Variants of a minibinder against ThiS

The target was the sulfur carrier protein ThiS from Peptostreptococcus: MAIINGKEVLAEGQSLLEYLHNQGFDLKRLAVEVNGTIIKRGTYGDYIINEYDRVEIVCFVGGG

The starting binder had 90 residues: DNEADVTINVTVKEGGEERKVDVQVIKEEDGNVIAIARIRTRKQTVAVAVPIPPKPYTAKTIKAQANRPGVTPDVVVNDDLSVDVTVYVQ

Backbone model:
Amino acid sequence: MAIINGKEVLAEGQSLLEYLHNQGFDLKRLAVEVNGTIIKRGTYGDYIINEYDRVEIVCFVGGG
Amino acid sequence: DNEADVTINVTVKEGGEERKVDVQVIKEEDGNVIAIARIRTRKQTVAVAVPIPPKPYTAKTIKAQANRPGVTPDVVVNDDLSVDVTVYVQ
Repeated sequence: MAIINGKEVLAEGQSLLEYLHNQGFDLKRLAVEVNGTIIKRGTYGDYIINEYDRVEIVCFVGGG
Repeated sequence: DNEADVTINVTVKEGGEERKVDVQVIKEEDGNVIAIARIRTRKQTVAVAVPIPPKPYTAKTIKAQANRPGVTPDVVVNDDLSVDVTVYVQ
């Protein structure tokens, strides 16, 4: 399983974009890092979540 | 040149100790910069994101955020526009 924001989840095989949409994240107000590498916002659909991936998602609060 | 890059440093303060952490930076085509630091605290891994608008920017326009409670980023912008972020971990 992948680890997303410190929790094990069955997310492998989805694109990062699909995962973020399915979880209800606001794509306009977040930043994502996978395995120590920041993912450019326009390329979330190009990254396929892999087993053992470590994903950190940060939502901006208060205007950005 | 310097105008193409943003200089950013992230320092974590935890339990009276401080350490510098690595930062990943992406420059977007509209001139915005997204910086993210992955911080391994004593309790958990935390990410801090620092969205930096196009120059000129100030500490007030840089809204750093953490993805966990108990972690507080504080932003200082220096005269040379370098950005120093201090992350306080409780």

The site on ThiS spanned the strand segments A31 to E33 and E56 to C59, plus nearby loops. It mixed hydrophobic I38, V58 and F60 with polar N5, acidic E33 and E56, and basic K40 and R41. All structures and effects on binding here were computed rather than measured.

Round 1 combined R38T on binder strand 4 with A49W on strand 5, and predicted binding fell sharply. A49 had sat against target V58 and F60, where tryptophan may not fit, but the variant had no reliable pose to confirm that.

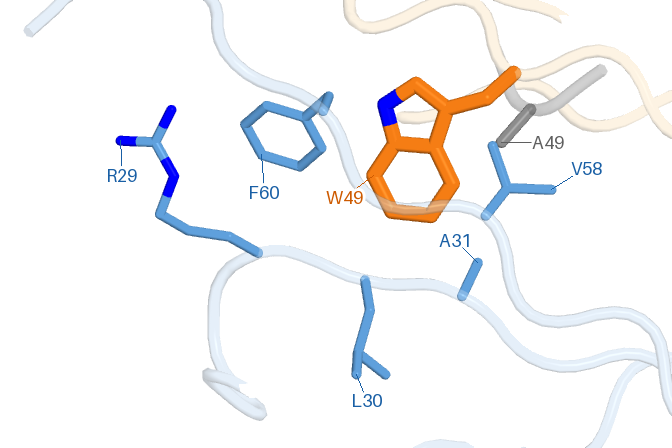
A49W beside target A31, V58 and F60, with the old side chain gray, the new one orange and the target blue. Throughout, dashed lines are the polar contacts of just the one model drawn; only those that persist from model to model count as bonds in the text.

With R38K in round 2, the modelled complex was about as tight as the start. Arginine had touched target E33 while lying near the like charge of target R54. Lysine formed a salt bridge with E33, without evident benefit.

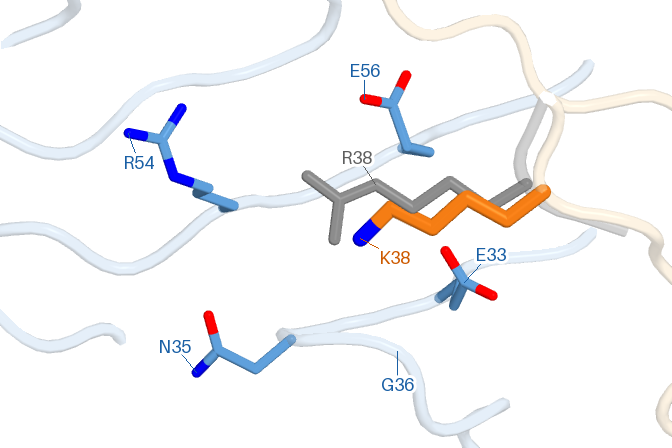
R38K with target E33, R54 and E56.

Round 3, I26W on strand 3, was expected to come out level with the start. The ring kept target I38 and traded K40 for A31, while binder A47 left target E56, so gains and losses may have cancelled.

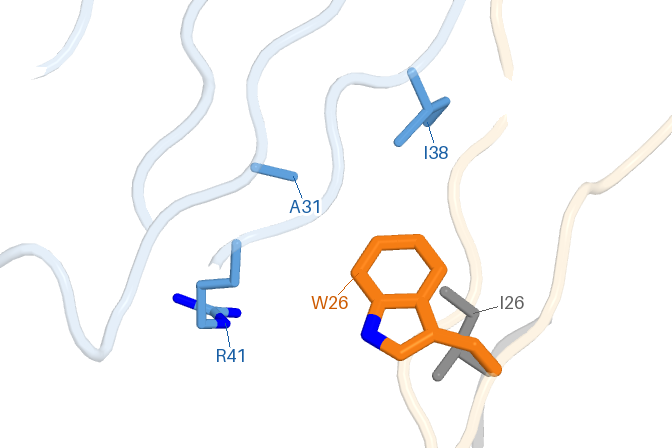
I26W near target A31, I38 and R41, with the old binder overlaid on the new pose.

Round 4 paired T45K on strand 5 with A66I on strand 6, and predicted binding dropped steeply. The original residues had only grazed target E56 and V58, respectively. The variant could not be placed confidently, leaving the cause unclear.

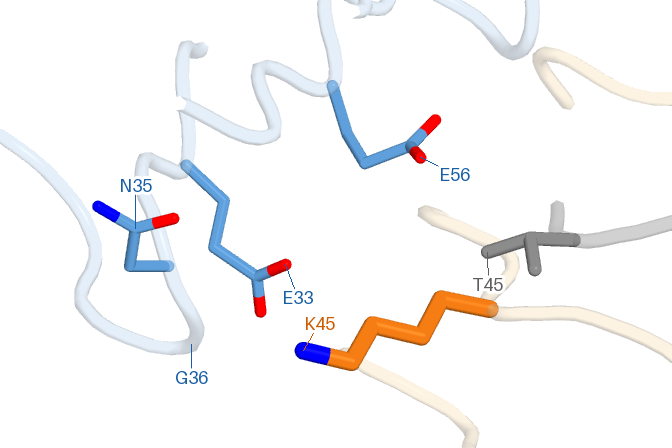
T45K near target E33, N35 and E56.

With A49M and Q65V in round 5, the modelled complex was looser than the start. Both original side chains had rested on target F60. Disturbing that patch could explain the loss, though the new pose was uncertain.

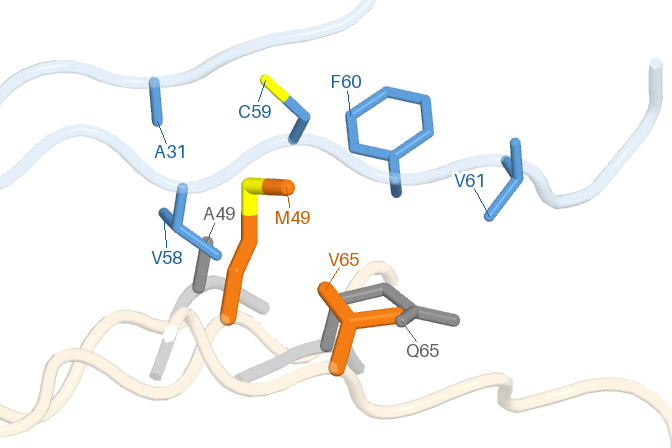
A49M and Q65V beside target V58, F60 and V61.

Round 6, N67T in a binder loop, was expected to fall far behind the start. Asparagine had hydrogen-bonded to target N5, E56 and the backbone of I57 while lying against V58. No dependable pose remained, probably because the shorter, branched threonine could not span that network.

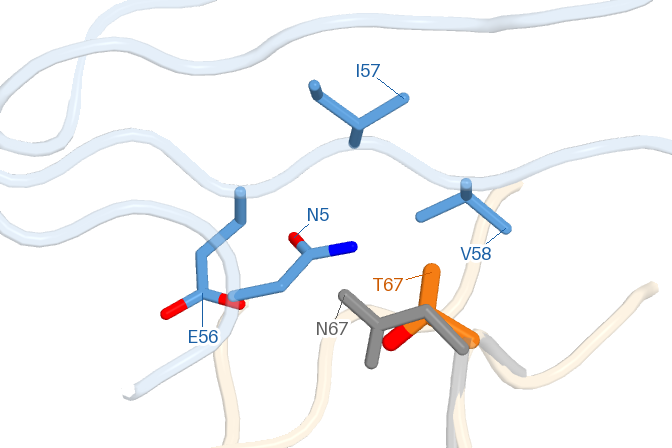
N67T overlaid on the earlier pose, with target N5, E56, I57 and V58.

Round 7 joined E28D on strand 3 to A49F, and predicted binding was far down, with no convincing pose. Shortening E28 may have broken its salt bridge to target R41, or the ring may have crowded target V58 and F60.

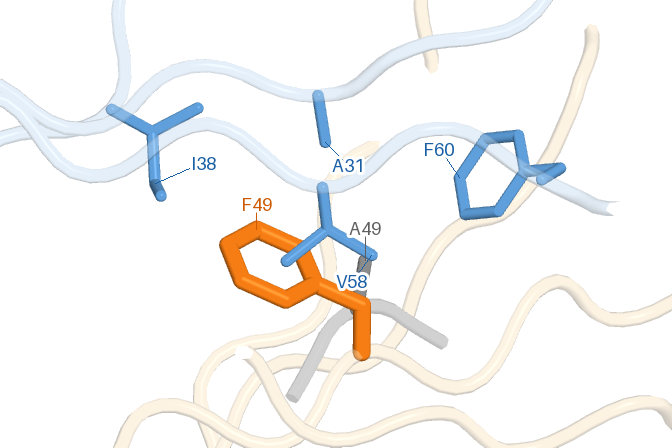
A49F among target A31, I38, V58 and F60.

With R38F in round 8, the modelled complex was much tighter than the start, making this the best design so far. The ring lay across target A31, V32, E33, I38 and E56. As the pose shifted, binder R40 paired with target E33 and binder I36 moved from target I38 to F60, while the E28 salt bridge was lost. Broader packing plausibly helped, perhaps with relief of repulsion from target R54.

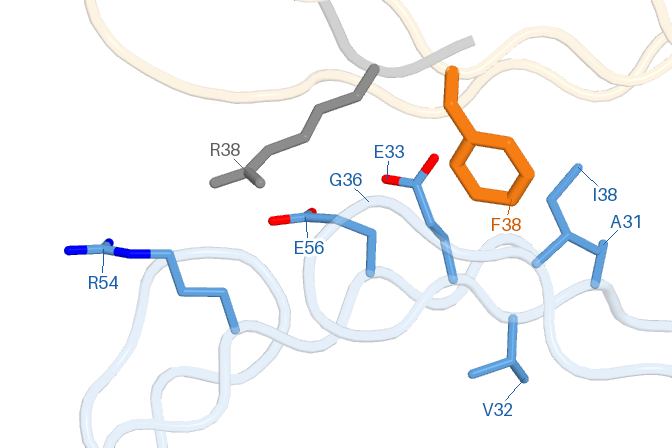
R38F with target A31, V32, E33, I38 and E56.

Round 9 added F38Y and, on strand 5, P51E; the pair was expected to come out ahead and was carried forward. Tyrosine kept only target E56, whereas E51 retained proline's contact with target F60 and added a salt bridge to R41. In the shifted pose, binder Q24 hydrogen-bonded to the target backbone at G36 and I38. The new charge pair is an attractive explanation, but neither change was isolated.

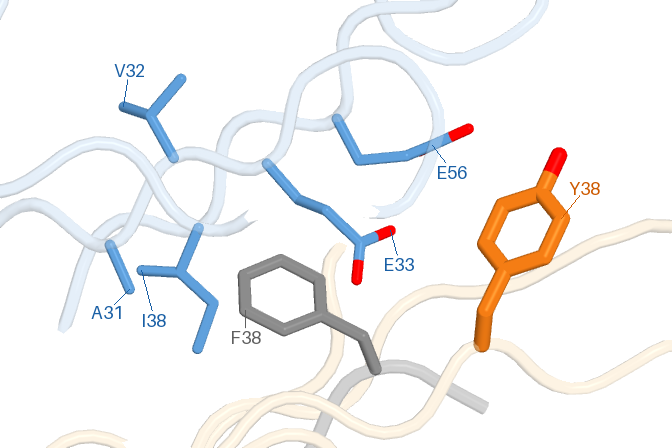
F38Y with target A31, E33, I38 and E56.

Round 10 tried V50W and E51Y, and predicted binding fell heavily. V50 had only brushed target F60, and tryptophan found no lasting partner. Y51 lay against target G62 and G63, giving up the R41 salt bridge, and the binder shifted and lost its Q24 hydrogen bonds. The added bulk apparently did not repay those polar contacts.

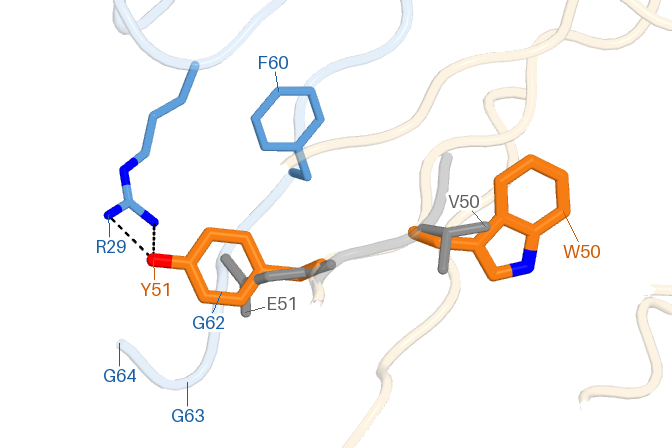
V50W and E51Y near target F60, G62 and G63, with the old binder overlaid on the new pose.

With Q65L and N67R in round 11, the modelled complex was much looser than the best design so far and had no trustworthy pose. Q65 had covered target V58 and F60. Losing the N67 hydrogen bonds would fit round 6, although leucine may share the blame.

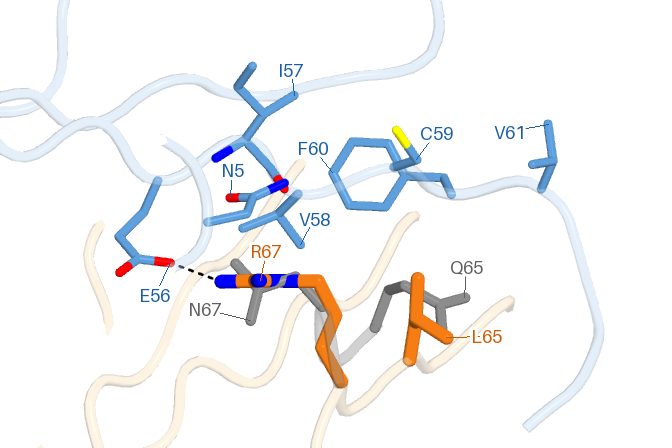
Q65L and N67R with target N5, E56, V58 and F60.

Round 12, E28I, was expected to trail the best design so far. Glutamate had lain along target K40 and R41, hydrogen-bonding to the R41 backbone. Isoleucine merely skimmed target R29 and F60 as the binder moved, suggesting that glutamate helped position it on the basic loop.

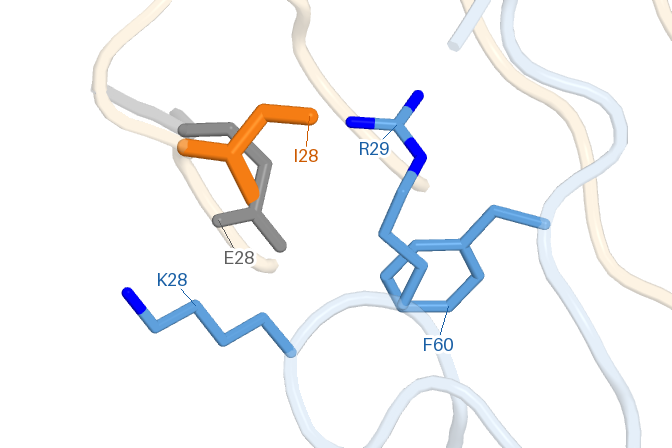
E28I near target K28, R29 and F60, with the old binder overlaid on the new pose.

Round 13 combined V25A on strand 3 with Y38R, and predicted binding rose, so both were kept. Position 25 hardly touched target I38 before or after. Arginine exchanged tyrosine's packing on target E56 for a salt bridge with E33, and binder I34 moved from target I38 to R41. Arginine may have suited this pose better than the starting one, though its effect cannot be separated from V25A.

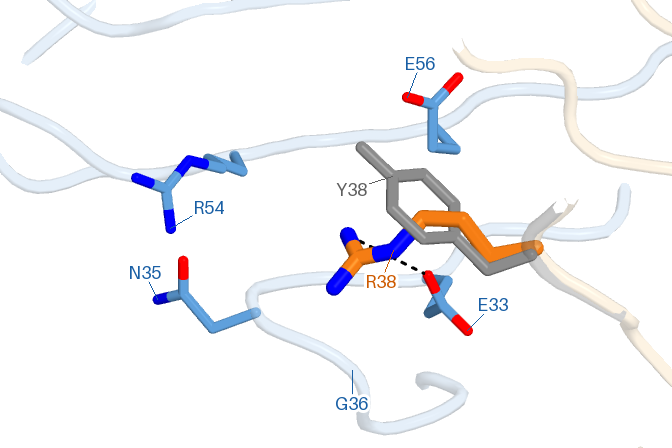
Y38R with target E33, R54 and E56.

With A47M on strand 5 and R68L in round 14, the modelled complex was looser than the best design so far. Methionine touched target E56 as alanine had. Leucine, however, lost the loop arginine's packing and backbone hydrogen bond at target N5, and binder N67 lost its bond there too, which may account for the decline.

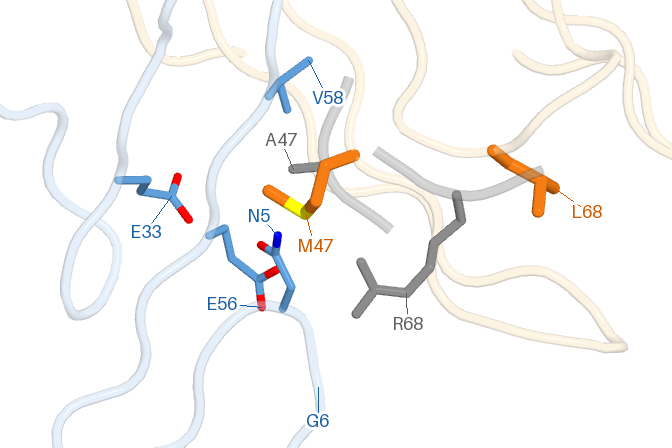
A47M and R68L with target N5, G6 and E56.

Round 15, E28D with R68M, was expected to land far behind the best design so far. The shorter aspartate scarcely reached target R41, methionine did not hold target N5, and binder N67 lost its bond to target I57. Charge without reach may be insufficient at position 28, though either change could have done the damage.

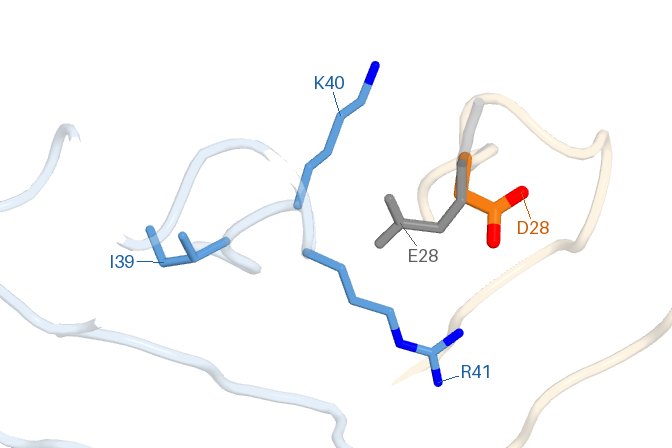
E28D beside target I39, K40 and R41.

Round 16 paired Q24H with A49M, and predicted binding was sharply down, with the pose unresolved. Q24 had bonded to the backbone of target G36 and leaned on I38. Histidine may not have reproduced that, and bulk at position 49 was again suspect.

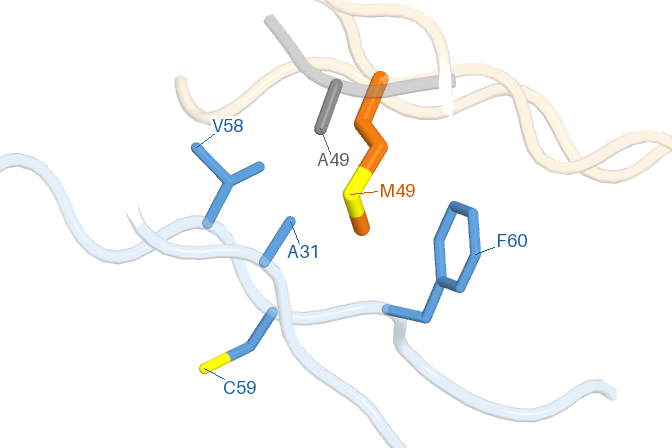
A49M with target A31, V58, C59 and F60.

With the loop changes I62A and R68S in round 17, the modelled complex was looser than the best design so far. Position 62 had no persistent target contact either way, so serine's failure to reach target N5 seems the likelier cause.

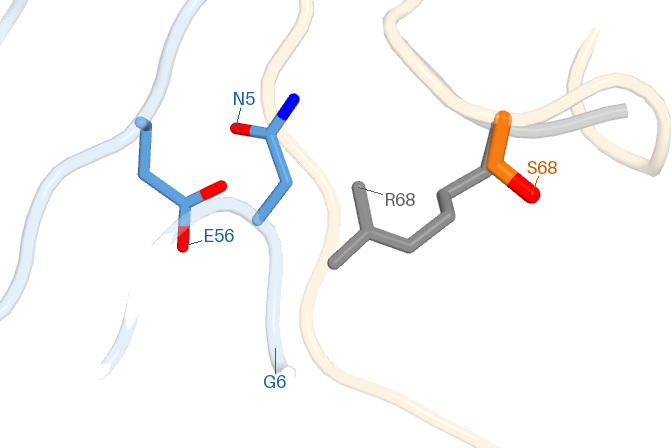
R68S near target N5, G6 and E56.

The best design overall came from round 13: DNEADVTINVTVKEGGEERKVDVQAIKEEDGNVIAIARIRTRKQTVAVAVEIPPKPYTAKTIKAQANRPGVTPDVVVNDDLSVDVTVYVQ

It had a confidently modelled interface and was predicted to bind far better than the start. Because position 38 had returned to arginine, it differed only by V25A and P51E.

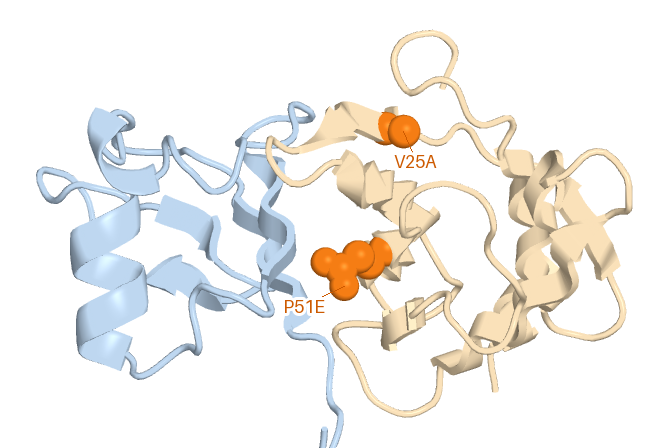
The final complex, with the target pale blue, the binder pale orange and the side chains of V25A and P51E as orange spheres.

The predictions favor a binder with a compact hydrophobic centre and polar edges. Binder I26, I34 and I36 cover the region around target A31 and I38, while small A49 and the longer Q65 meet target V58 and F60. Facing target K40 and R41, the preferred design offers glutamates at 28, 29 and 51, with Q24 bonding to the backbone earlier in that target loop. At the other edge, binder N67 ties together target N5, E56 and I57, supported by the long arginine at 68. Binder position 38 appears to depend on context, taking either a broadly packed phenylalanine or an arginine paired with target E33.

The clearest things to avoid are N67T and E28I, each of which lowered predicted binding alone. Enlarging A49, shortening E28, replacing R68 or putting aromatics at 50 and 51 also looks unfavorable, although that evidence came only from paired changes.